A tyrosine on a helix, one turn from an aspartate, is the landmark of this site on an AsnC family protein from Pelagimonas varians. The surface continues past small hydrophobic residues, through a loop and onto a strand bearing a glutamate and another tyrosine.

Target sequence: MTCLFVQIQCRPGTTYKVADEIALREFHSELYSTSGQYELLMKLYVPEDEDVGKYINAKLMDIDGIERTFTTLTFKAF

Starting binder, a nanobody: QVKLEESGGGSVQTGGSLRLTCAASGRTDRLNSMGWFRQAPGKEREFVSGILVRGKATGYADSVKGRFTISRDNAKNTVDLQMNSLKPEDTAIYYCAASFVFGPKLKEELVDYWGQGTQVTVSS

All structures here were modelled, and each effect on binding was a computational judgement rather than a measurement. Numbering runs sequentially along each chain, without an antibody scheme.

## Mutant 1: K56T, V101S, G103S, K107R

With these replacements, predicted affinity rose far above that of the starting design, which had no reliable placement on the target. In CDR2, Thr56 hydrogen-bonded to target Asp20 through backbone and side chain. In CDR3, Ser101 lay against target Tyr32, while Arg107 bonded to the target's Ser29 backbone and paired its charge with Glu30. Ser103 made no lasting contact. The contributions could not be separated, and all four went forward in the incumbent, the best design so far.

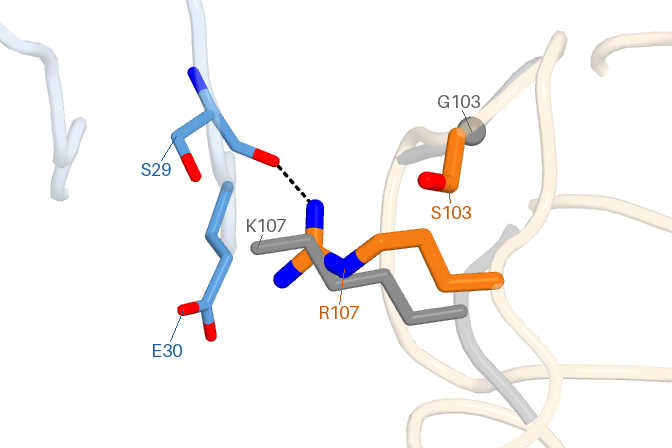
K107R and G103S are shown with old side chains gray, new ones orange, and target Ser29 and Glu30 blue. Throughout, dashed lines are the polar contacts of just the one model drawn; the text counts only contacts that most of the models share.

## Mutant 2: T56K, S101V, K105H

Predicted recognition was far poorer than in the incumbent, and no dependable complex formed. Two replacements restored starting residues at the contacts with target Asp20 and Tyr32. The third exchanged a lysine salt-bridged to target Glu26 for a mostly uncharged histidine.

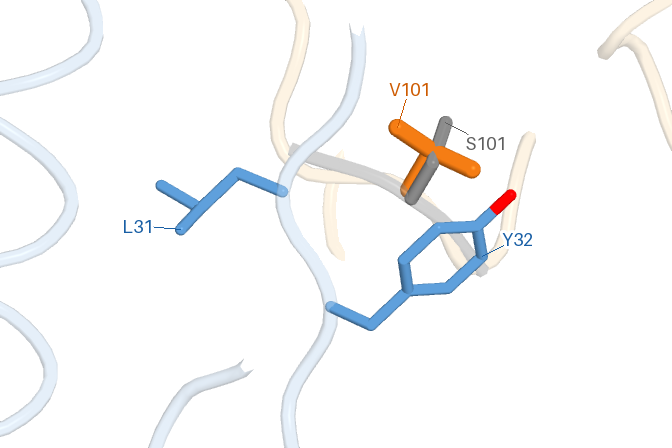
S101V is shown with target Leu31 and Tyr32.

## Mutant 3: G55K, T56V

For modelled binding, this pair was severely detrimental, leaving the docking uncertain. Binder Gly55 had grazed target Asp20, perhaps with little room for lysine. Valine kept the shape of Thr56 but lacked the hydroxyl that had bonded to that aspartate.

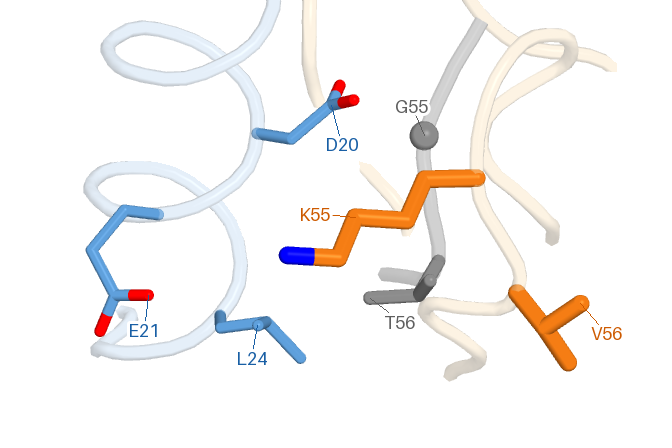
G55K and T56V are shown with target Asp20, Glu21 and Leu24.

## Mutant 4: L52F, F102D

Much predicted affinity was lost, along with a defined binding mode. Binder Phe102 had nestled among target Tyr16, Ala19, Leu31, Tyr32, Ser33 and Leu40, its backbone bonding to His28 and Leu31. A carboxylate would probably be costly in such nonpolar surroundings. Enlarging binder Leu52 may also have crowded its neighbours, target Asp20 and Ala23.

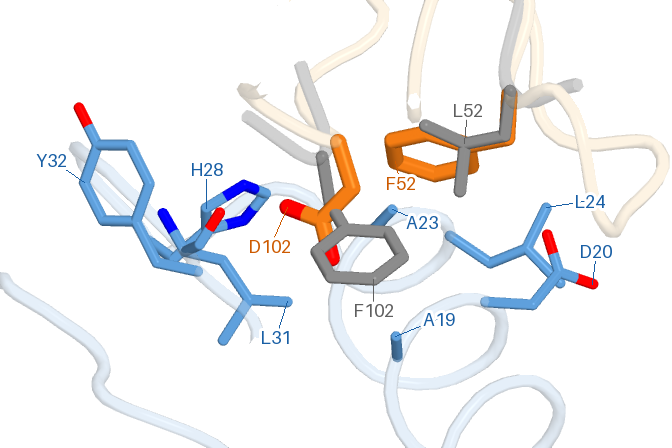
F102D and L52F are overlaid on the earlier pose, with target Ala19, Asp20, Ala23, Leu31 and Tyr32.

## Mutant 5: L52S, S101V

These replacements sharply decreased computed affinity, and the nanobody found no convincing position. Serine removed the hydrophobic bulk that Leu52 had laid against target Asp20 and Ala23, while valine put a branched, nonpolar group where Ser101 had met target Tyr32. Either could have been responsible.

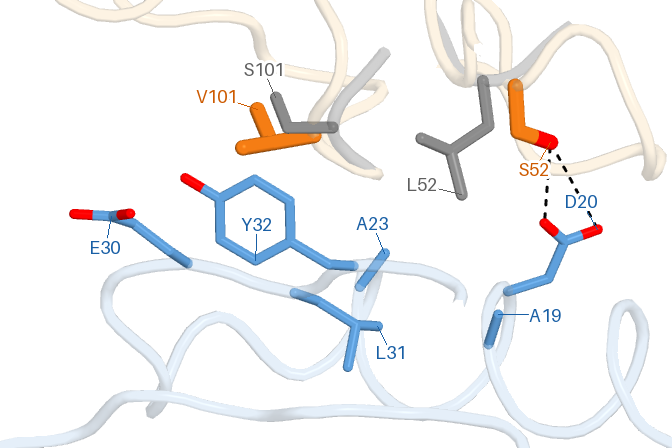
S101V and L52S are shown with target Asp20, Ala23, Leu31 and Tyr32.

## Mutant 6: R54Q, F102L, P104T, R107K

Predicted affinity fell steeply, with no trustworthy complex to inspect. Every position had been engaged: Arg54 bonded to and lay along target Tyr16, Phe102 spanned helix and strand, Pro104 touched target Ala23, and Arg107 held target Ser29 and Glu30. Even the conservative lysine gave up arginine's broad array of hydrogen-bond donors.

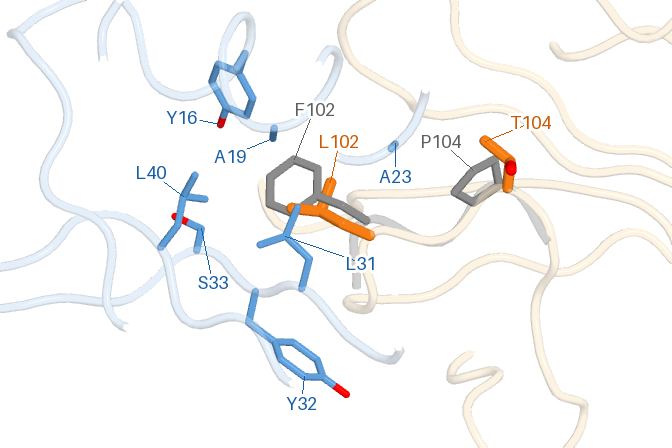
F102L and P104T are overlaid on the earlier pose, with target Tyr16, Ala23, Leu31 and Tyr32.

## Mutant 7: N32L, R54T, S101D, L110Y

Modelled recognition was much poorer, and the interface became indeterminate. Threonine was probably too short to replace Arg54 at target Tyr16, which binder Asn32 had only brushed. Asp101 added negative charge near target Glu30, and tyrosine enlarged the binder's Leu110, which had rested on that glutamate.

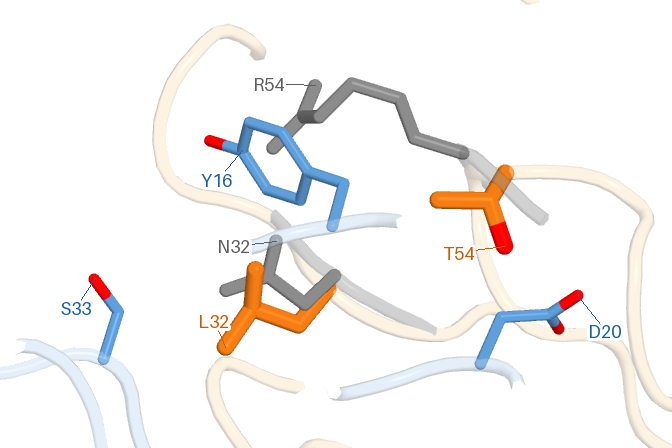
R54T and N32L are overlaid on the earlier pose, with target Tyr16, Asp20 and Ser33.

## Mutant 8: R54L, S101E

This combination was strongly detrimental to predicted binding and gave no settled arrangement. A leucine side chain could not reproduce the hydrogen bond from Arg54 to target Tyr16. Glu101 brought length and charge to a small residue's place beside target Tyr32, possibly repelling nearby Glu30.

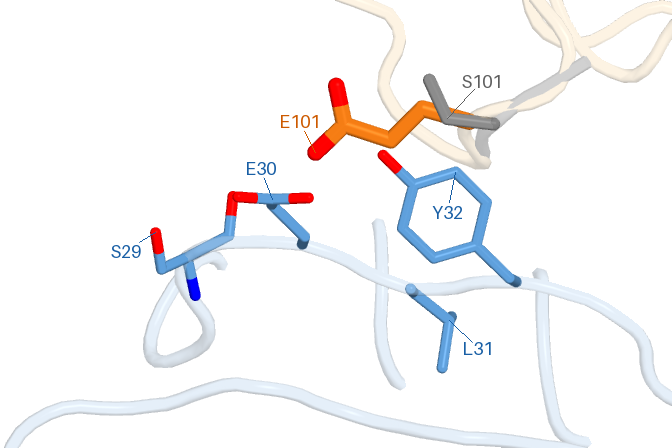
S101E is shown with target Ser29, Glu30, Leu31 and Tyr32.

## Mutant 9: L31I, N32A, F102I, K105R

Predicted affinity was lost, although the complex stayed well defined. Ile102 kept the backbone bond to target Leu31 and much of the packing, but no longer engaged target Tyr16, Leu40 or His28, suggesting that it filled the space less fully than the ring. Arg105 touched target Glu26 without the former salt bridge. Elsewhere, Arg107 lost its bridge to target Glu30, and Ala57 left target Ala23. Neither new CDR1 residue made steady contact.

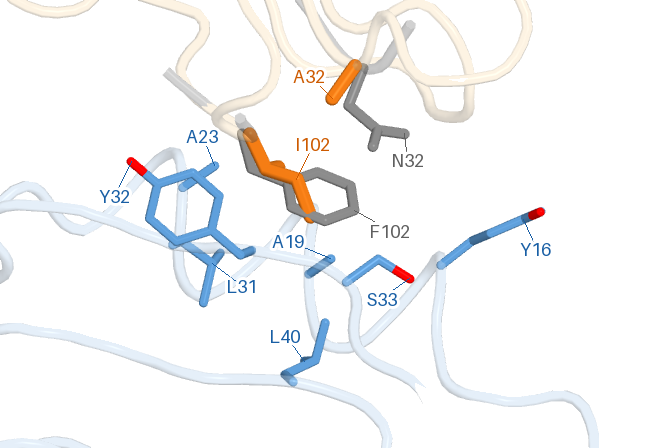
F102I and N32A are shown with target Tyr16, Ala19, Leu31, Tyr32 and Leu40.

## Mutant 10: L31I, R54F, T56G, F102I

Together these greatly decreased expected affinity, and no reliable docking remained. Binder Ile31 and Ile102 had allowed a defined complex in the previous mutant, so suspicion fell on the added CDR2 replacements. These removed the side chains that had hydrogen-bonded to target Tyr16 and Asp20.

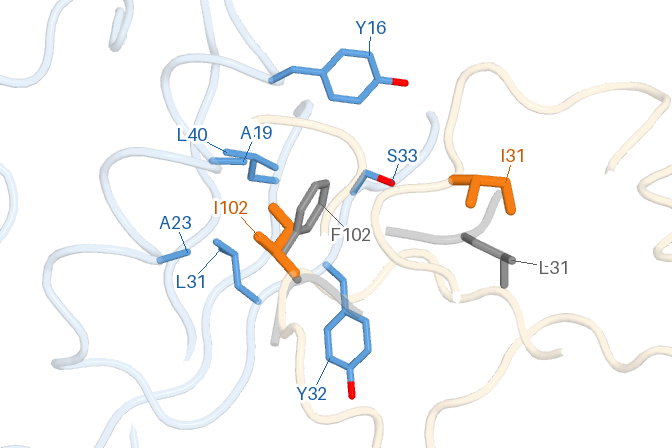
F102I and L31I in the binder are shown with target Tyr16, Ala19, Leu31 and Tyr32.

## Mutant 11: L52V, P104V

Predicted affinity rose relative to the incumbent. Val52 only skimmed target Asp20 and Ala23, whereas Val104 kept proline's contact with Ala23 and added target Glu26. Binder Phe100 gained packing on target Tyr32, as did Lys105 on target Glu26. Arg107 traded its bridge with target Glu30 for another bond to Ser29, and Phe102 left target Leu40. The loops seemed to have reseated, and both valines were carried forward.

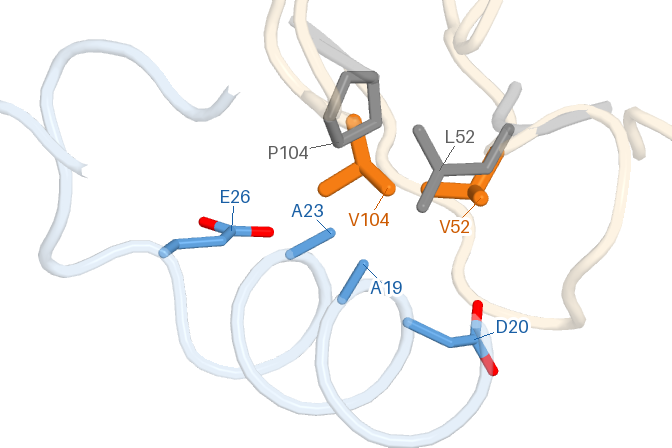
L52V and P104V are shown with target Ala19, Asp20, Ala23 and Glu26.

## Mutant 12: V52N, T56R, F102I, V104I

Computed recognition was far poorer than in the new incumbent, with the binding mode unresolved. The binder again lacked its Phe102 ring, while polar Asn52 and larger Ile104 replaced the valines near target Ala23. Arg56 offered a charge complementary to target Asp20, but may have been too long for threonine's place.

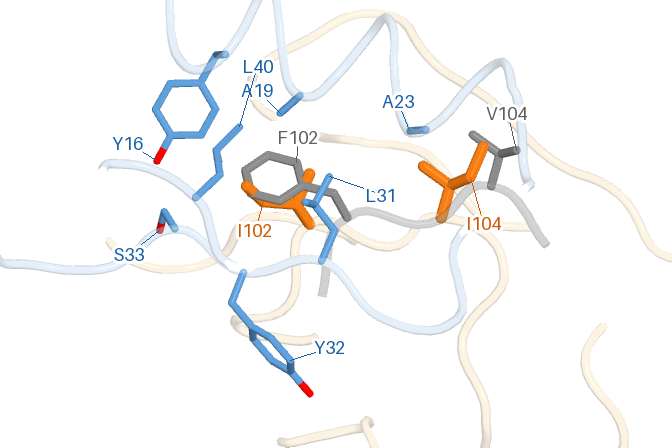
F102I and V104I are shown with target Tyr16, Ala23, Leu31 and Tyr32.

## Mutant 13: R54W, T56H

For predicted binding, the pair was highly detrimental, though the nanobody stayed docked. Trp54 made no steady contact where arginine had both packed against and bonded to target Tyr16. His56 retained only the backbone bond to target Asp20. The aromatic rings apparently could not reproduce CDR2's hold on the helix.

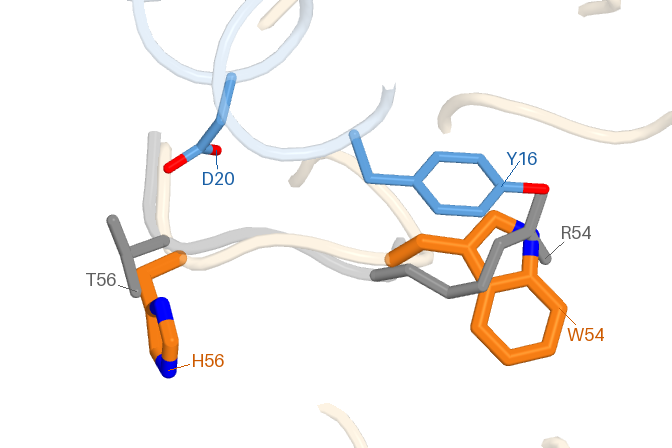
T56H and R54W are shown with target Tyr16 and Asp20.

## Mutant 14: G59S, F100Y, F102H

A great deal of modelled affinity was lost, and placement became uncertain. His102 was smaller and more polar than the phenylalanine lying against target Ala19 and Leu31, a plausible cause. However, Tyr100 also added a hydroxyl near target Tyr32, and replacing the noncontacting Gly59 could have altered CDR2's shape.

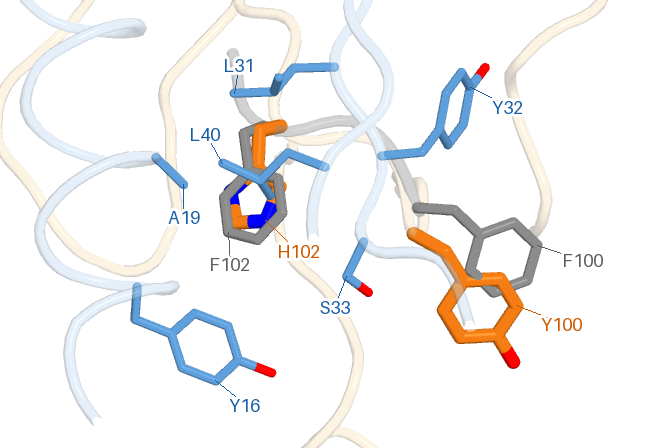
F102H and F100Y are shown with target Tyr16, Ala19, Leu31 and Tyr32.

## Mutant 15: G55K, A57Q, T58I, S101Y

These replacements drastically decreased predicted affinity, yielding no credible complex. Gly55 and Ala57 had sat by target Asp20, with Ala57 bonding to it through the backbone and touching target Leu24. Ser101 had bonded to the backbone of target Leu31. Larger side chains probably obstructed these close approaches; Thr58 had no stable contact to lose.

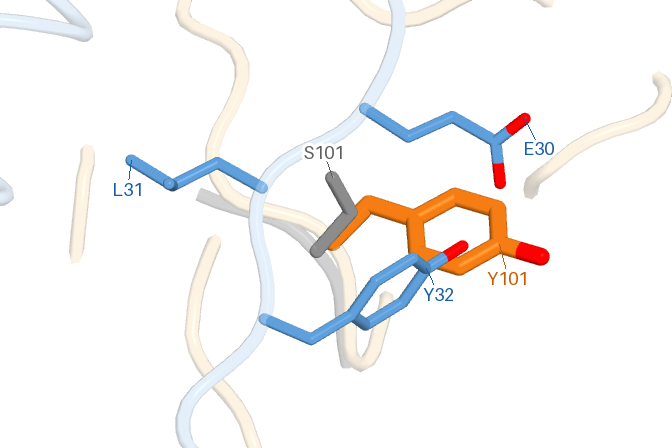
S101Y is overlaid on the earlier pose, with target Glu30, Leu31 and Tyr32.

## Mutant 16: G55L, A57M, L110V

Expected affinity fell far below the incumbent's, again without a clear docking. The same small CDR2 residues near target Asp20 and Leu24 were enlarged, this time hydrophobically, which was consistent with a lack of space. Shortening binder Leu110 may also have cost its contact with target Glu30.

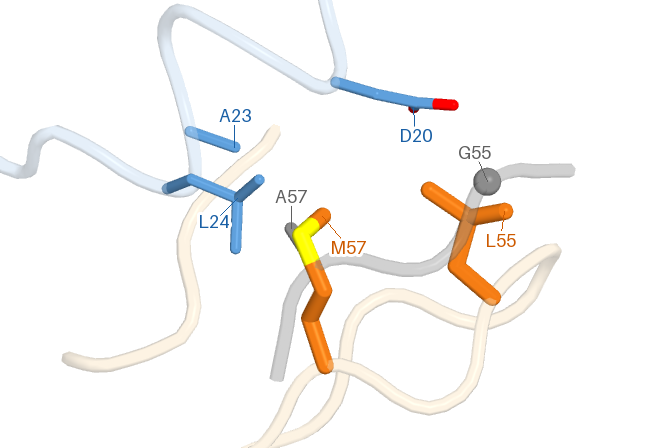
A57M and G55L are shown with target Asp20, Ala23 and Leu24.

## Mutant 17: T56N, V104I

Predicted recognition was about equal to that of the incumbent, which was retained. Asn56 kept the backbone bond to target Asp20 without the side-chain bond, and Ile104 covered target Ala23 and Glu26 as valine had. Threonine's hydroxyl therefore seemed dispensable, at least in this pairing.

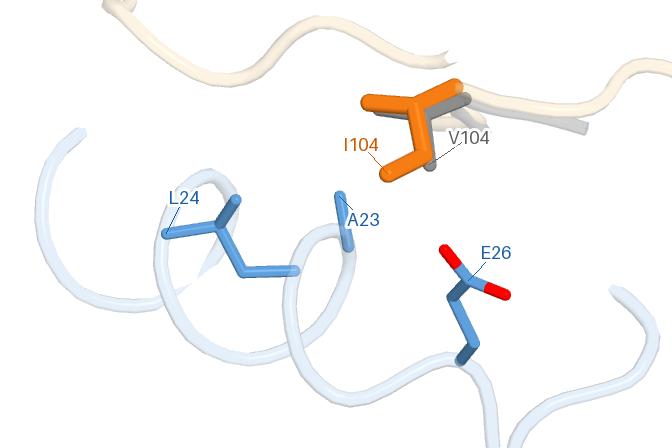
V104I is shown with target Ala23, Leu24 and Glu26.

## Mutant 18: N32A, L106P, D112Q

Predicted affinity was gained, and all three replacements were kept. None of the new residues touched the target steadily, and Ala32 gave up a glancing contact with target Tyr16. Binder Arg107 did recover its salt bridge to target Glu30. Neighbouring Pro106 may have stiffened the loop favourably, but direct contacts did not explain the gain.

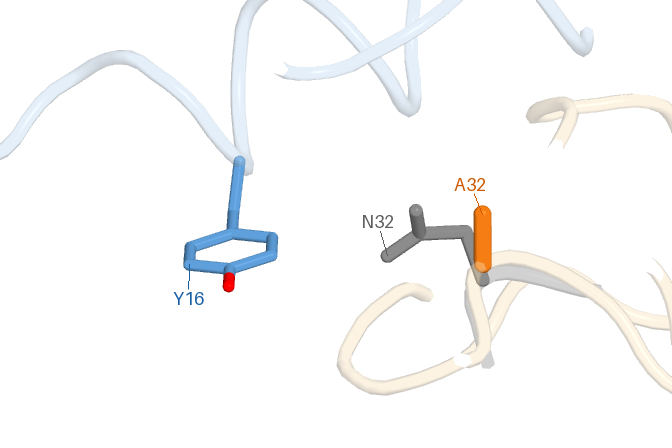
N32A in the binder is shown with target Tyr16.

## What the target wants

Mutant 18 was the best design overall, with predicted binding far above the start. It carried N32A, L52V, K56T, V101S, G103S, P104V, L106P, K107R and D112Q.

Final sequence: QVKLEESGGGSVQTGGSLRLTCAASGRTDRLASMGWFRQAPGKEREFVSGIVVRGTATGYADSVKGRFTISRDNAKNTVDLQMNSLKPEDTAIYYCAASFSFSVKPREELVQYWGQGTQVTVSS

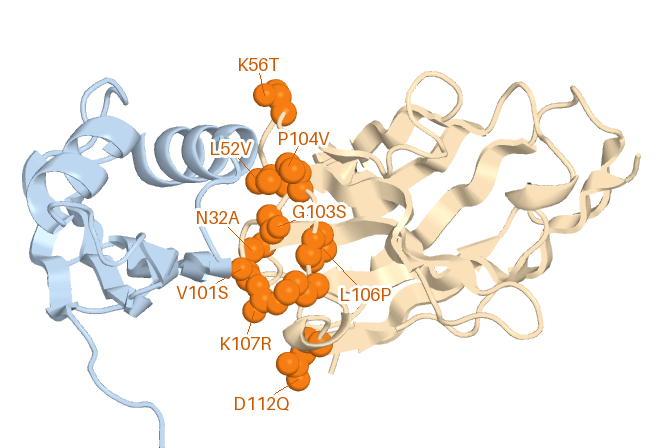
The final complex is shown with the target pale blue, the binder pale orange, and side chains differing from the start as orange spheres.

The predictions favored a binder with Phe102 between the target's helix and strand, its backbone paired with target Leu31. Around it they favored aromatic Phe100 and small, polar Ser101 against target Tyr32, a branched aliphatic residue at 104 over target Ala23 and Glu26, Arg107 at target Ser29 and Glu30, and Leu110 beside that glutamate. In CDR2 they favored Arg54 on target Tyr16 and compact residues at 55 to 57, letting the backbone reach target Asp20.

They disfavored smaller or polar residues at binder position 102, acidic or bulky ones at 101, enlargement at 55 and 57, and loss of Arg54. Because replacements always came in groups, each of these preferences remained an inference.